# Mutating a nanobody against an Aliarcobacter histidine kinase

The starting design is a 122-residue nanobody set against a histidine kinase from Aliarcobacter, possibly a single domain of it. Every structure and binding outcome here is computed rather than measured.

Target sequence: MNKKVSTILGSFHENQYSQVILNLLTNAKDVLVLRNIDNPSIKIVLDTKKDRSIVYISDNGGGIEEDKKDLIFEPYFTTKQKGSGIGLYMSKMIIEKHFKGKIEVENTKVGATFIVYS

Starting nanobody: QVQLQESGGGLVQAGGSLRLSCAKSGRPLIVLMFGWFRQAPGKEREFVAAIVWSIGATNYADSVKGRFTILRDKGMNTAYLQMNSLEPEDTAVYYCAAAINIDGGGNMEQFWGQGTQVTVSS

Modelled complex:
Amino acid sequence: MNKKVSTILGSFHENQYSQVILNLLTNAKDVLVLRNIDNPSIKIVLDTKKDRSIVYISDNGGGIEEDKKDLIFEPYFTTKQKGSGIGLYMSKMIIEKHFKGKIEVENTKVGATFIVYS
Amino acid sequence: QVQLQESGGGLVQAGGSLRLSCAKSGRPLIVLMFGWFRQAPGKEREFVAAIVWSIGATNYADSVKGRFTILRDKGMNTAYLQMNSLEPEDTAVYYCAAAINIDGGGNMEQFWGQGTQVTVSS
Repeated sequence: MNKKVSTILGSFHENQYSQVILNLLTNAKDVLVLRNIDNPSIKIVLDTKKDRSIVYISDNGGGIEEDKKDLIFEPYFTTKQKGSGIGLYMSKMIIEKHFKGKIEVENTKVGATFIVYS
Repeated sequence: QVQLQESGGGLVQAGGSLRLSCAKSGRPLIVLMFGWFRQAPGKEREFVAAIVWSIGATNYADSVKGRFTILRDKGMNTAYLQMNSLEPEDTAVYYCAAAINIDGGGNMEQFWGQGTQVTVSS
């Protein structure tokens, strides 16, 4: 796995923000393992736009089915398959309700990119 | 071993109130989130409310906003659902769920209670 970490801003909230980043990294790793990706890769990019921190977490795990993109951030306790989705819902609540930011996902040609605005 | 125990269900007339409780017991693992869900006969289980344990951030289904409040007592490892202005459409089995950090390294599992019946009569 390829991993690039950048700490440009210096205002990282250890417990809550770190939990979000770890959840997203774990999600990416789980997809790469489940799908047995030959040359697995996770890339992390830190950026700043309009005074907001932006973190991109990209994998080459094949992306998210289009009919599920709107569903991956829903409360997985009841609406989705057992197992993997609760971390994404919690991440959304932390980012959007606590940090007043946004969390999104986009498919690329080779995988998915999660985008965290805080 | 982690266990979730719901209580507080029962029969209530429309317009009435109930408070549900969900107590976590067993291993002293860190709770990350509690949620309440419900399932009416013949319907899929649906989200009702959730609270992020550390920060108290809450979210509600649109159908219960303004009537239901999720609350936490961190010292007792207990979440509550205060249900006011109950309607017959709120009749369901209510389930408590928790996301719990099982290894201290960011891995979490989802645990469910057995459910408690709430019946709202007209």

Numbering runs sequentially along each chain, with no antibody scheme. The nanobody's CDR1 and CDR2 lie along a helical stretch of the target from I86 to H98, with CDR2 hydrogen-bonding to target Q16, Y89 and K97. CDR3 reaches target I86, G87 and F77, while framework aromatics cover target P75 and F77.

Each round mutates the template, the best design so far, and is compared with it.

## Round 1: G106->S/N107->H

Is the interaction likely to be reinforced by G106->S/N107->H? No, it is likely left as is. Both CDR3 positions start at the fringe of the interface. Serine meets target L22 and hydrogen-bonds to T26, while histidine only grazes target K82. The added contacts bring no clear benefit, and the template stays.

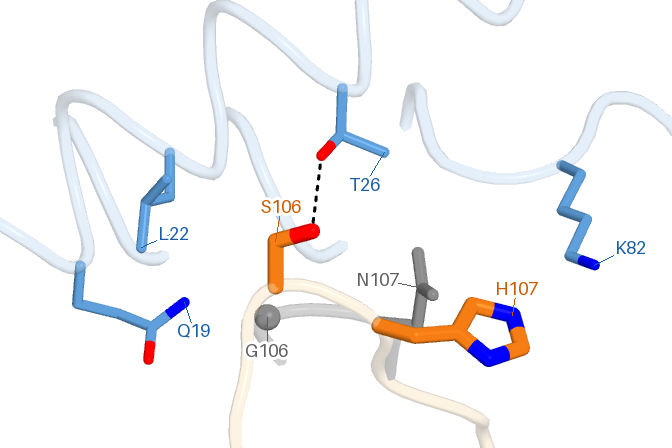
G106->S/N107->H near target Q19, L22, T26 and K82, with old side chains gray, new ones orange and target residues blue. In every panel, a dashed line is a polar contact in that particular model; only those that persist from model to model count as bonds in the text.

## Round 2: A57->N/A97->V/A98->G

Does A57->N/A97->V/A98->G count as a gain, a loss or neutral for binding? A predicted loss. Asparagine in CDR2 reaches target K97, but both CDR3 positions lose touch with target F77, and valine merely brushes I86. That lost packing, or a backbone loosened by glycine, may be the cost.

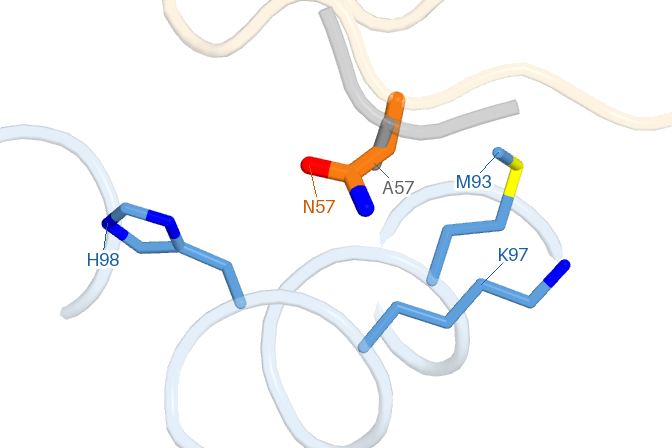
A57->N beside target M93, K97 and H98.

## Round 3: I55->Q/A99->W

How does I55->Q/A99->W affect recognition of the target? Predicted recognition suffers badly, and the variant finds no reliable placement. In the template, CDR2's I55 rests against target Q16, I94 and H98, and CDR3's A99 skims target F77 and I86. Glutamine sacrifices hydrophobicity and tryptophan may not fit, but neither can be singled out.

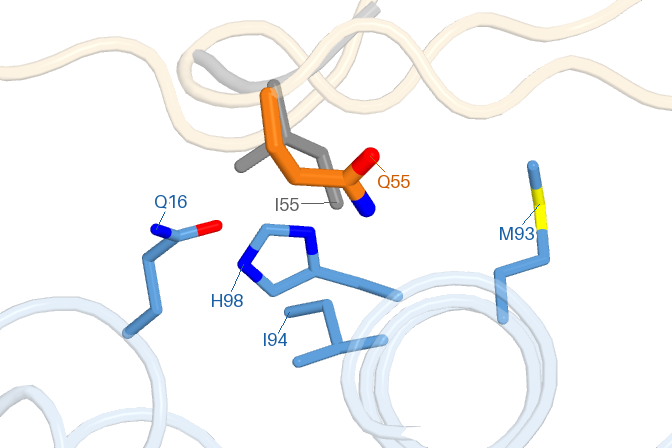
I55->Q among target Q16, M93, I94 and H98.

## Round 4: N59->Y/G106->I

Is N59->Y/G106->I a gain-of-affinity change? No, predicted affinity drops sharply, leaving the pose uncertain. CDR2's N59 hydrogen-bonds to target Y89 and K97, an arrangement that a long tyrosine probably cannot reproduce. Isoleucine may also restrict the CDR3 backbone near target L22.

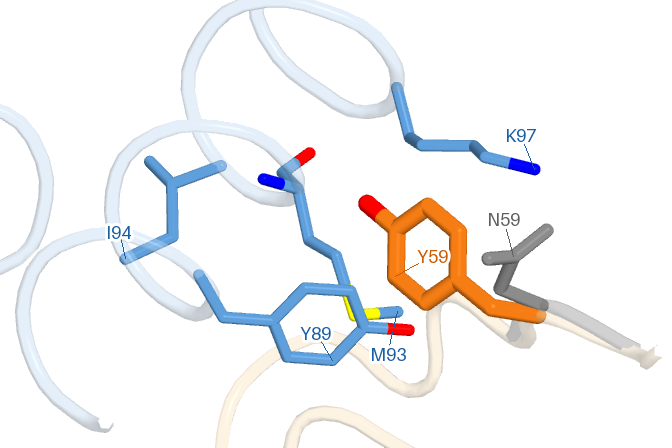
N59->Y laid onto the template's pose, near target Y89, M93, I94 and K97.

## Round 5: V52->I/A57->L/N107->H

Gain, loss or no change from V52->I/A57->L/N107->H? A predicted gain, and this becomes the template. In CDR2, isoleucine keeps target M93 and trades I94 for M90, while leucine spreads over target M93, K97 and H98, where alanine hardly reached. CDR3's histidine settles against target T26, though the nanobody's I55 loses target I94. Fuller hydrophobic coverage of the helix is a plausible cause, but the mutations share the credit.

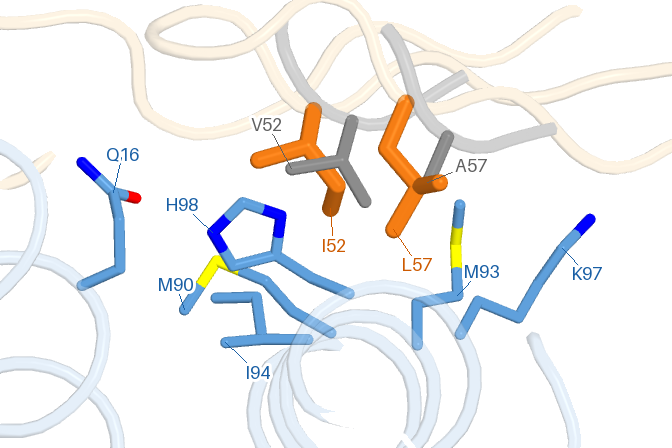
V52->I/A57->L facing target M90, M93, I94, K97 and H98.

## Round 6: I55->Q/T58->E

Is the I55->Q/T58->E variant a weaker or stronger partner? Weaker, by prediction. In CDR2, glutamine keeps target Q16 but loses H98, and position 58 gives up its backbone hydrogen bond to target K97. Glutamate forms no salt bridge in return, and new packing between the nanobody's N59 and that lysine seems insufficient.

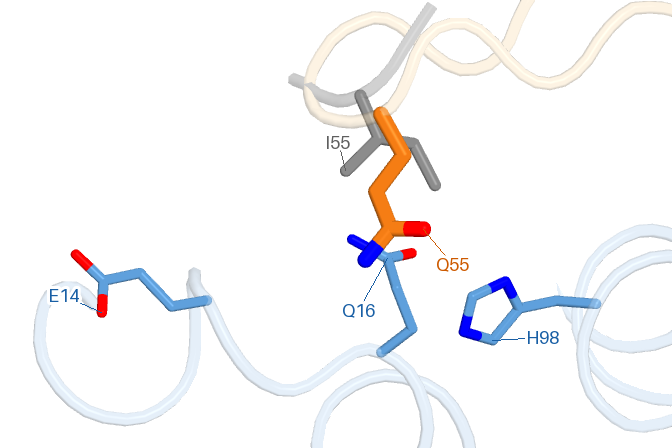
I55->Q near target E14, Q16 and H98.

## Round 7: I55->L/N59->D/G106->F

Is the interaction likely to be reinforced by I55->L/N59->D/G106->F? No, it is likely unchanged, so the template stays. Leucine preserves isoleucine's contacts with target Q16 and H98. Aspartate keeps the hydrogen bond to target Y89 and forms a salt bridge with K97, while phenylalanine leans on target L22. The CDR2 swaps conserve size and partners, which may explain the tolerance.

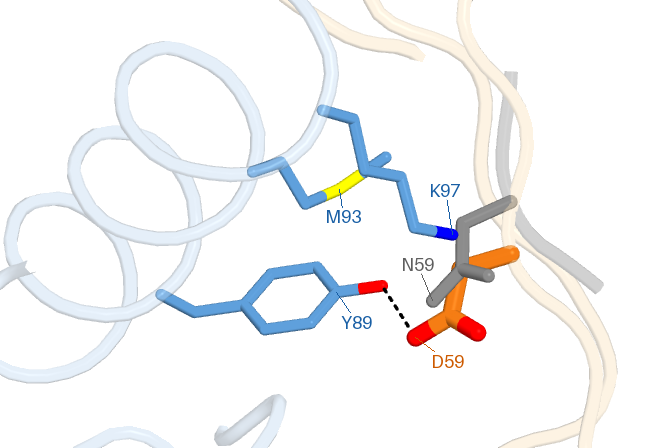
N59->D beside target Y89, M93 and K97.

## Round 8: I52->T/G106->R

Does I52->T/G106->R count as a gain, a loss or neutral? A predicted loss. Threonine, smaller and more polar than isoleucine, retains target M93 but loses M90. Arginine in CDR3 adds a backbone hydrogen bond to target T26, which apparently cannot make up for thinner coverage of the methionines.

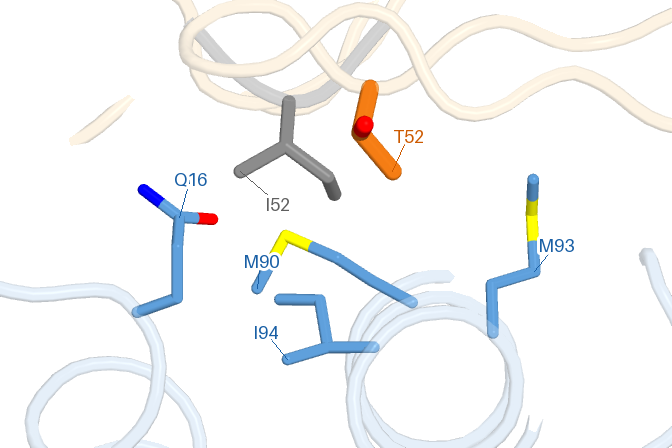
I52->T near target Q16, M90, M93 and I94.

## Round 9: L32->H/A50->L/Q110->Y

What does L32->H/A50->L/Q110->Y do to recognition? Predicted recognition suffers severely. CDR1's position 32 shifts from target M90 to Q19. CDR3's position 110 loses its packing and hydrogen bond with target F77, meeting I86 instead. Leucine in CDR2 presses on target Y89 and M93, yet the nanobody's M33, L57 and A99 each lose a partner, suggesting that the added bulk unseats the interface.

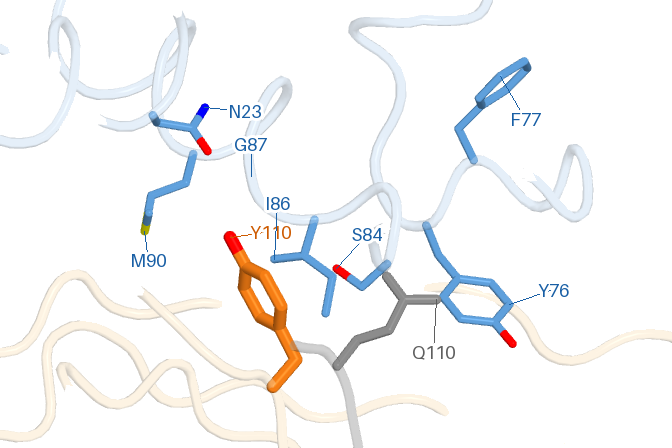
Q110->Y near target Y76, F77, I86 and G87.

## Round 10: S54->G/I55->V

Does S54->G/I55->V improve affinity? No, it lowers predicted affinity. Glycine lacks serine's hydroxyl, and CDR2's hydrogen bond to target Q16 disappears. Valine still meets target Q16 and H98, and framework F37 picks up target Y76, so the missing bond is the likelier cause, although valine also offers less surface.

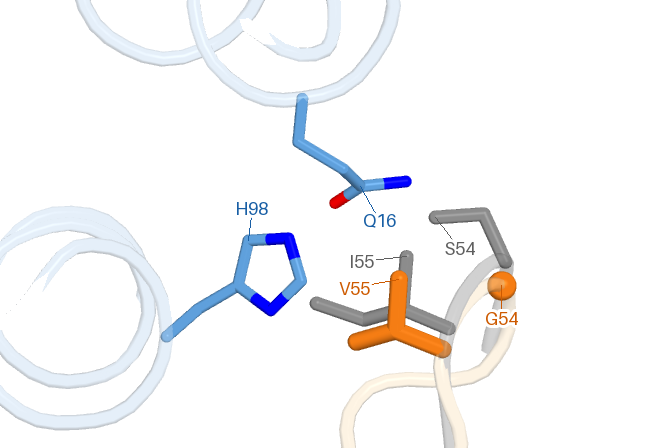
S54->G/I55->V beside target Q16 and H98.

## Round 11: A50->Y/H107->T/M108->H

Gain, loss or no change from A50->Y/H107->T/M108->H? A large predicted loss, with no dependable binding position. Tyrosine may crowd CDR2 against target Y89 and M93. In CDR3, threonine replaces a ring resting on target T26, and polar histidine replaces a methionine lying against target I86, G87 and M90. Any of these could contribute.

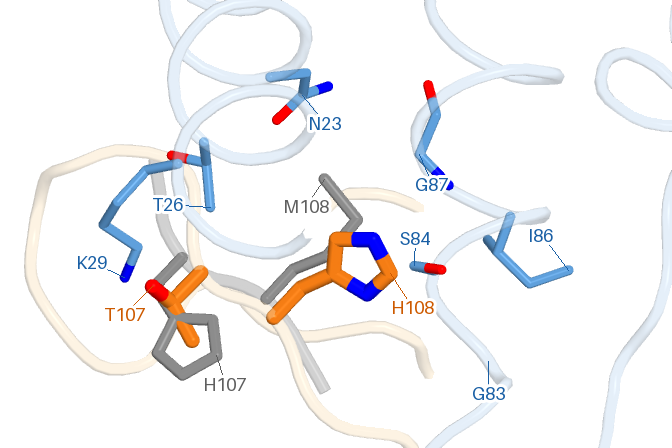
H107->T/M108->H near target N23, T26, I86 and G87.

## Round 12: A97->L/M108->Y

Is the A97->L/M108->Y variant a weaker or stronger partner? Stronger, by prediction, so it becomes the template. In CDR3, position 97 switches from target F77 to I86, which the nanobody's A99 releases. Tyrosine gives up target I86 and M90 but meets N23 and G87, hydrogen-bonding to the G87 backbone. Framework W112 gains target T79. The pair may divide the work well, with leucine covering a hydrophobic side chain and tyrosine using backbone that glycine leaves accessible.

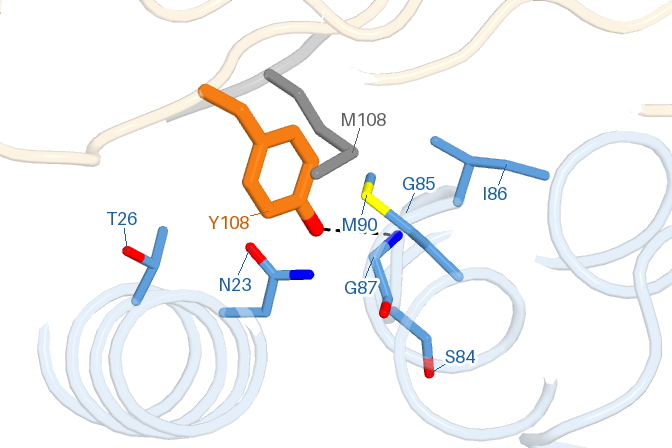
M108->Y near target N23, I86, G87 and M90.

## Round 13: N101->K/G105->F

Is the interaction likely to be reinforced by N101->K/G105->F? No, it is likely much the same, and the template stands. In CDR3, position 101 has no lasting target contact before or after, and phenylalanine only grazes target L22, as glycine does. Charge and bulk seem to matter little this far out.

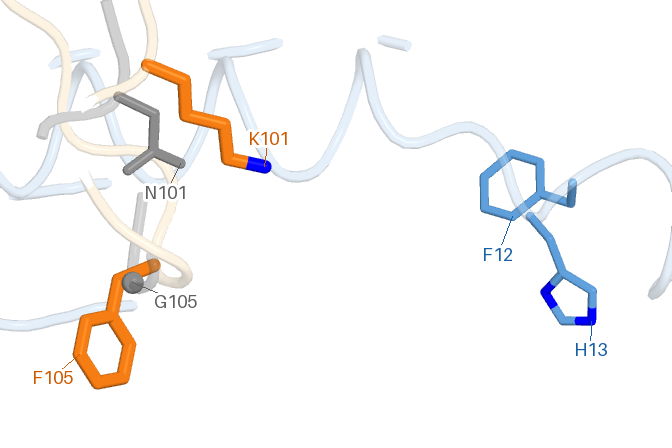
N101->K/G105->F with target F12 and H13.

## Round 14: I30->S/L57->K/G104->T

Does I30->S/L57->K/G104->T count as a gain, a loss or neutral? A large predicted loss, even though the nanobody's Q110 gains target I86. Lysine in CDR2 loses target M93 and sits against K97, where like charges may repel. Positions 30 in CDR1 and 104 in CDR3 stay clear of the target, making lysine the main suspect, though loop shape could also change.

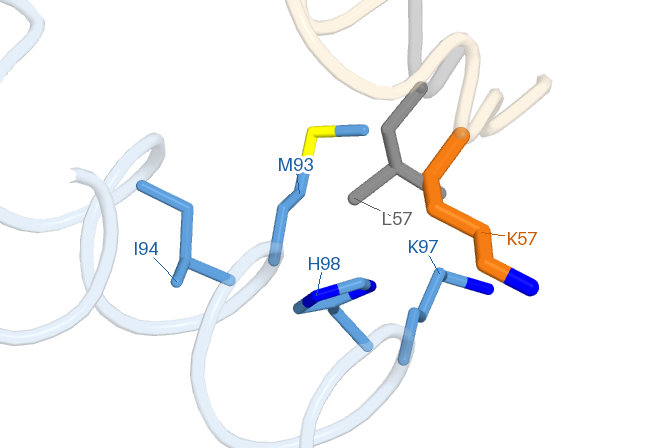
L57->K facing target M93, I94, K97 and H98.

## Round 15: I30->S/M33->F

How does I30->S/M33->F affect recognition? Predicted recognition improves, and both CDR1 mutations join the template. Phenylalanine keeps methionine's contacts with target I86 and M90 and adds Y89, plausibly because its broad ring suits this hydrophobic patch. The nanobody's H107 gains target L22 and its Q110 gains target I86, while its W112 loses target T79. Serine makes no steady contact, but an indirect contribution remains possible.

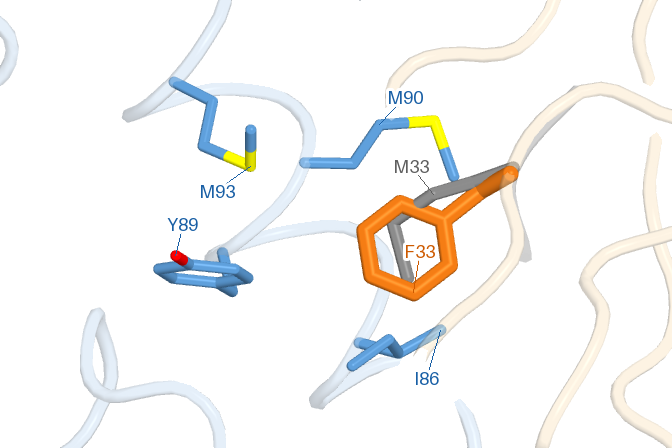
M33->F among target I86, Y89, M90 and M93.

## Round 16: F33->Y/I52->Y/G105->L

Is F33->Y/I52->Y/G105->L a gain-of-affinity change? No, predicted affinity falls steeply, and no convincing pose emerges. Position 33 gains a hydroxyl facing target I86, Y89 and M90, while position 52 must fit a ring against target M90, M93 and I94. Crowding or buried polarity seems more likely to blame than leucine at CDR3's edge, where phenylalanine appears tolerated.

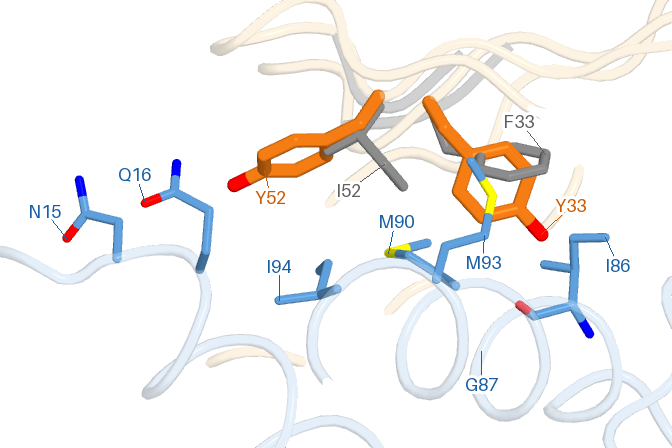
F33->Y/I52->Y laid onto the template's pose, near target I86, M90, M93 and I94.

## The resulting design

The best design comes from round 15 and carries I30->S/M33->F/V52->I/A57->L/A97->L/N107->H/M108->Y. It is predicted to bind far better than the start, with a confidently modelled interface.

Final nanobody: QVQLQESGGGLVQAGGSLRLSCAKSGRPLSVLFFGWFRQAPGKEREFVAAIIWSIGLTNYADSVKGRFTILRDKGMNTAYLQMNSLEPEDTAVYYCLAAINIDGGGHYEQFWGQGTQVTVSS

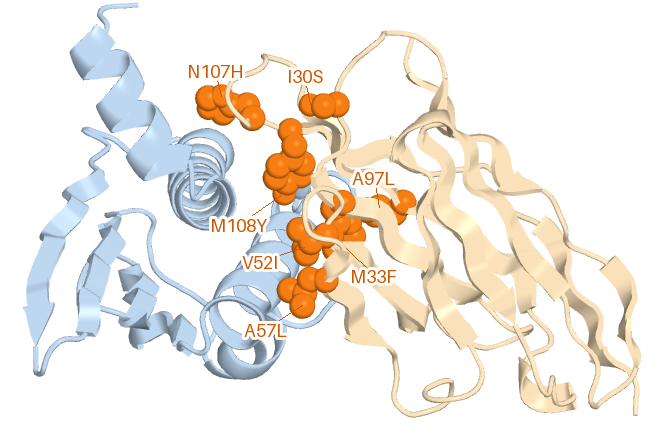
The final complex, with the target pale blue, the nanobody pale orange and side chains that differ from the start as orange spheres.

## What this target wants

The predictions favor hydrophobic coverage of the target helix from I86 to H98. The nanobody supplies it with phenylalanine at 33, isoleucine at 52, isoleucine or leucine at 55, and leucine at 57 and 97. Its framework F37 and F47 cover the target's P75 and Y76 loop.

They also favor well-placed polar anchors: the nanobody's S54 to target Q16, its T58 backbone to target K97, asparagine or aspartate at 59 to target Y89 and K97, and tyrosine at 108 to the target's G87 backbone. Nanobody positions 101, 105 and 106 show little to gain.

Since mutations come in groups, the cautions are inferences. The predictions argue against lysine at nanobody position 57, glutamine at 55, glycine at 54, threonine at 52, and bulky additions at 50 or 99. They likewise discourage tyrosine at 33, 52 or 59, where the fit to the helix appears already close.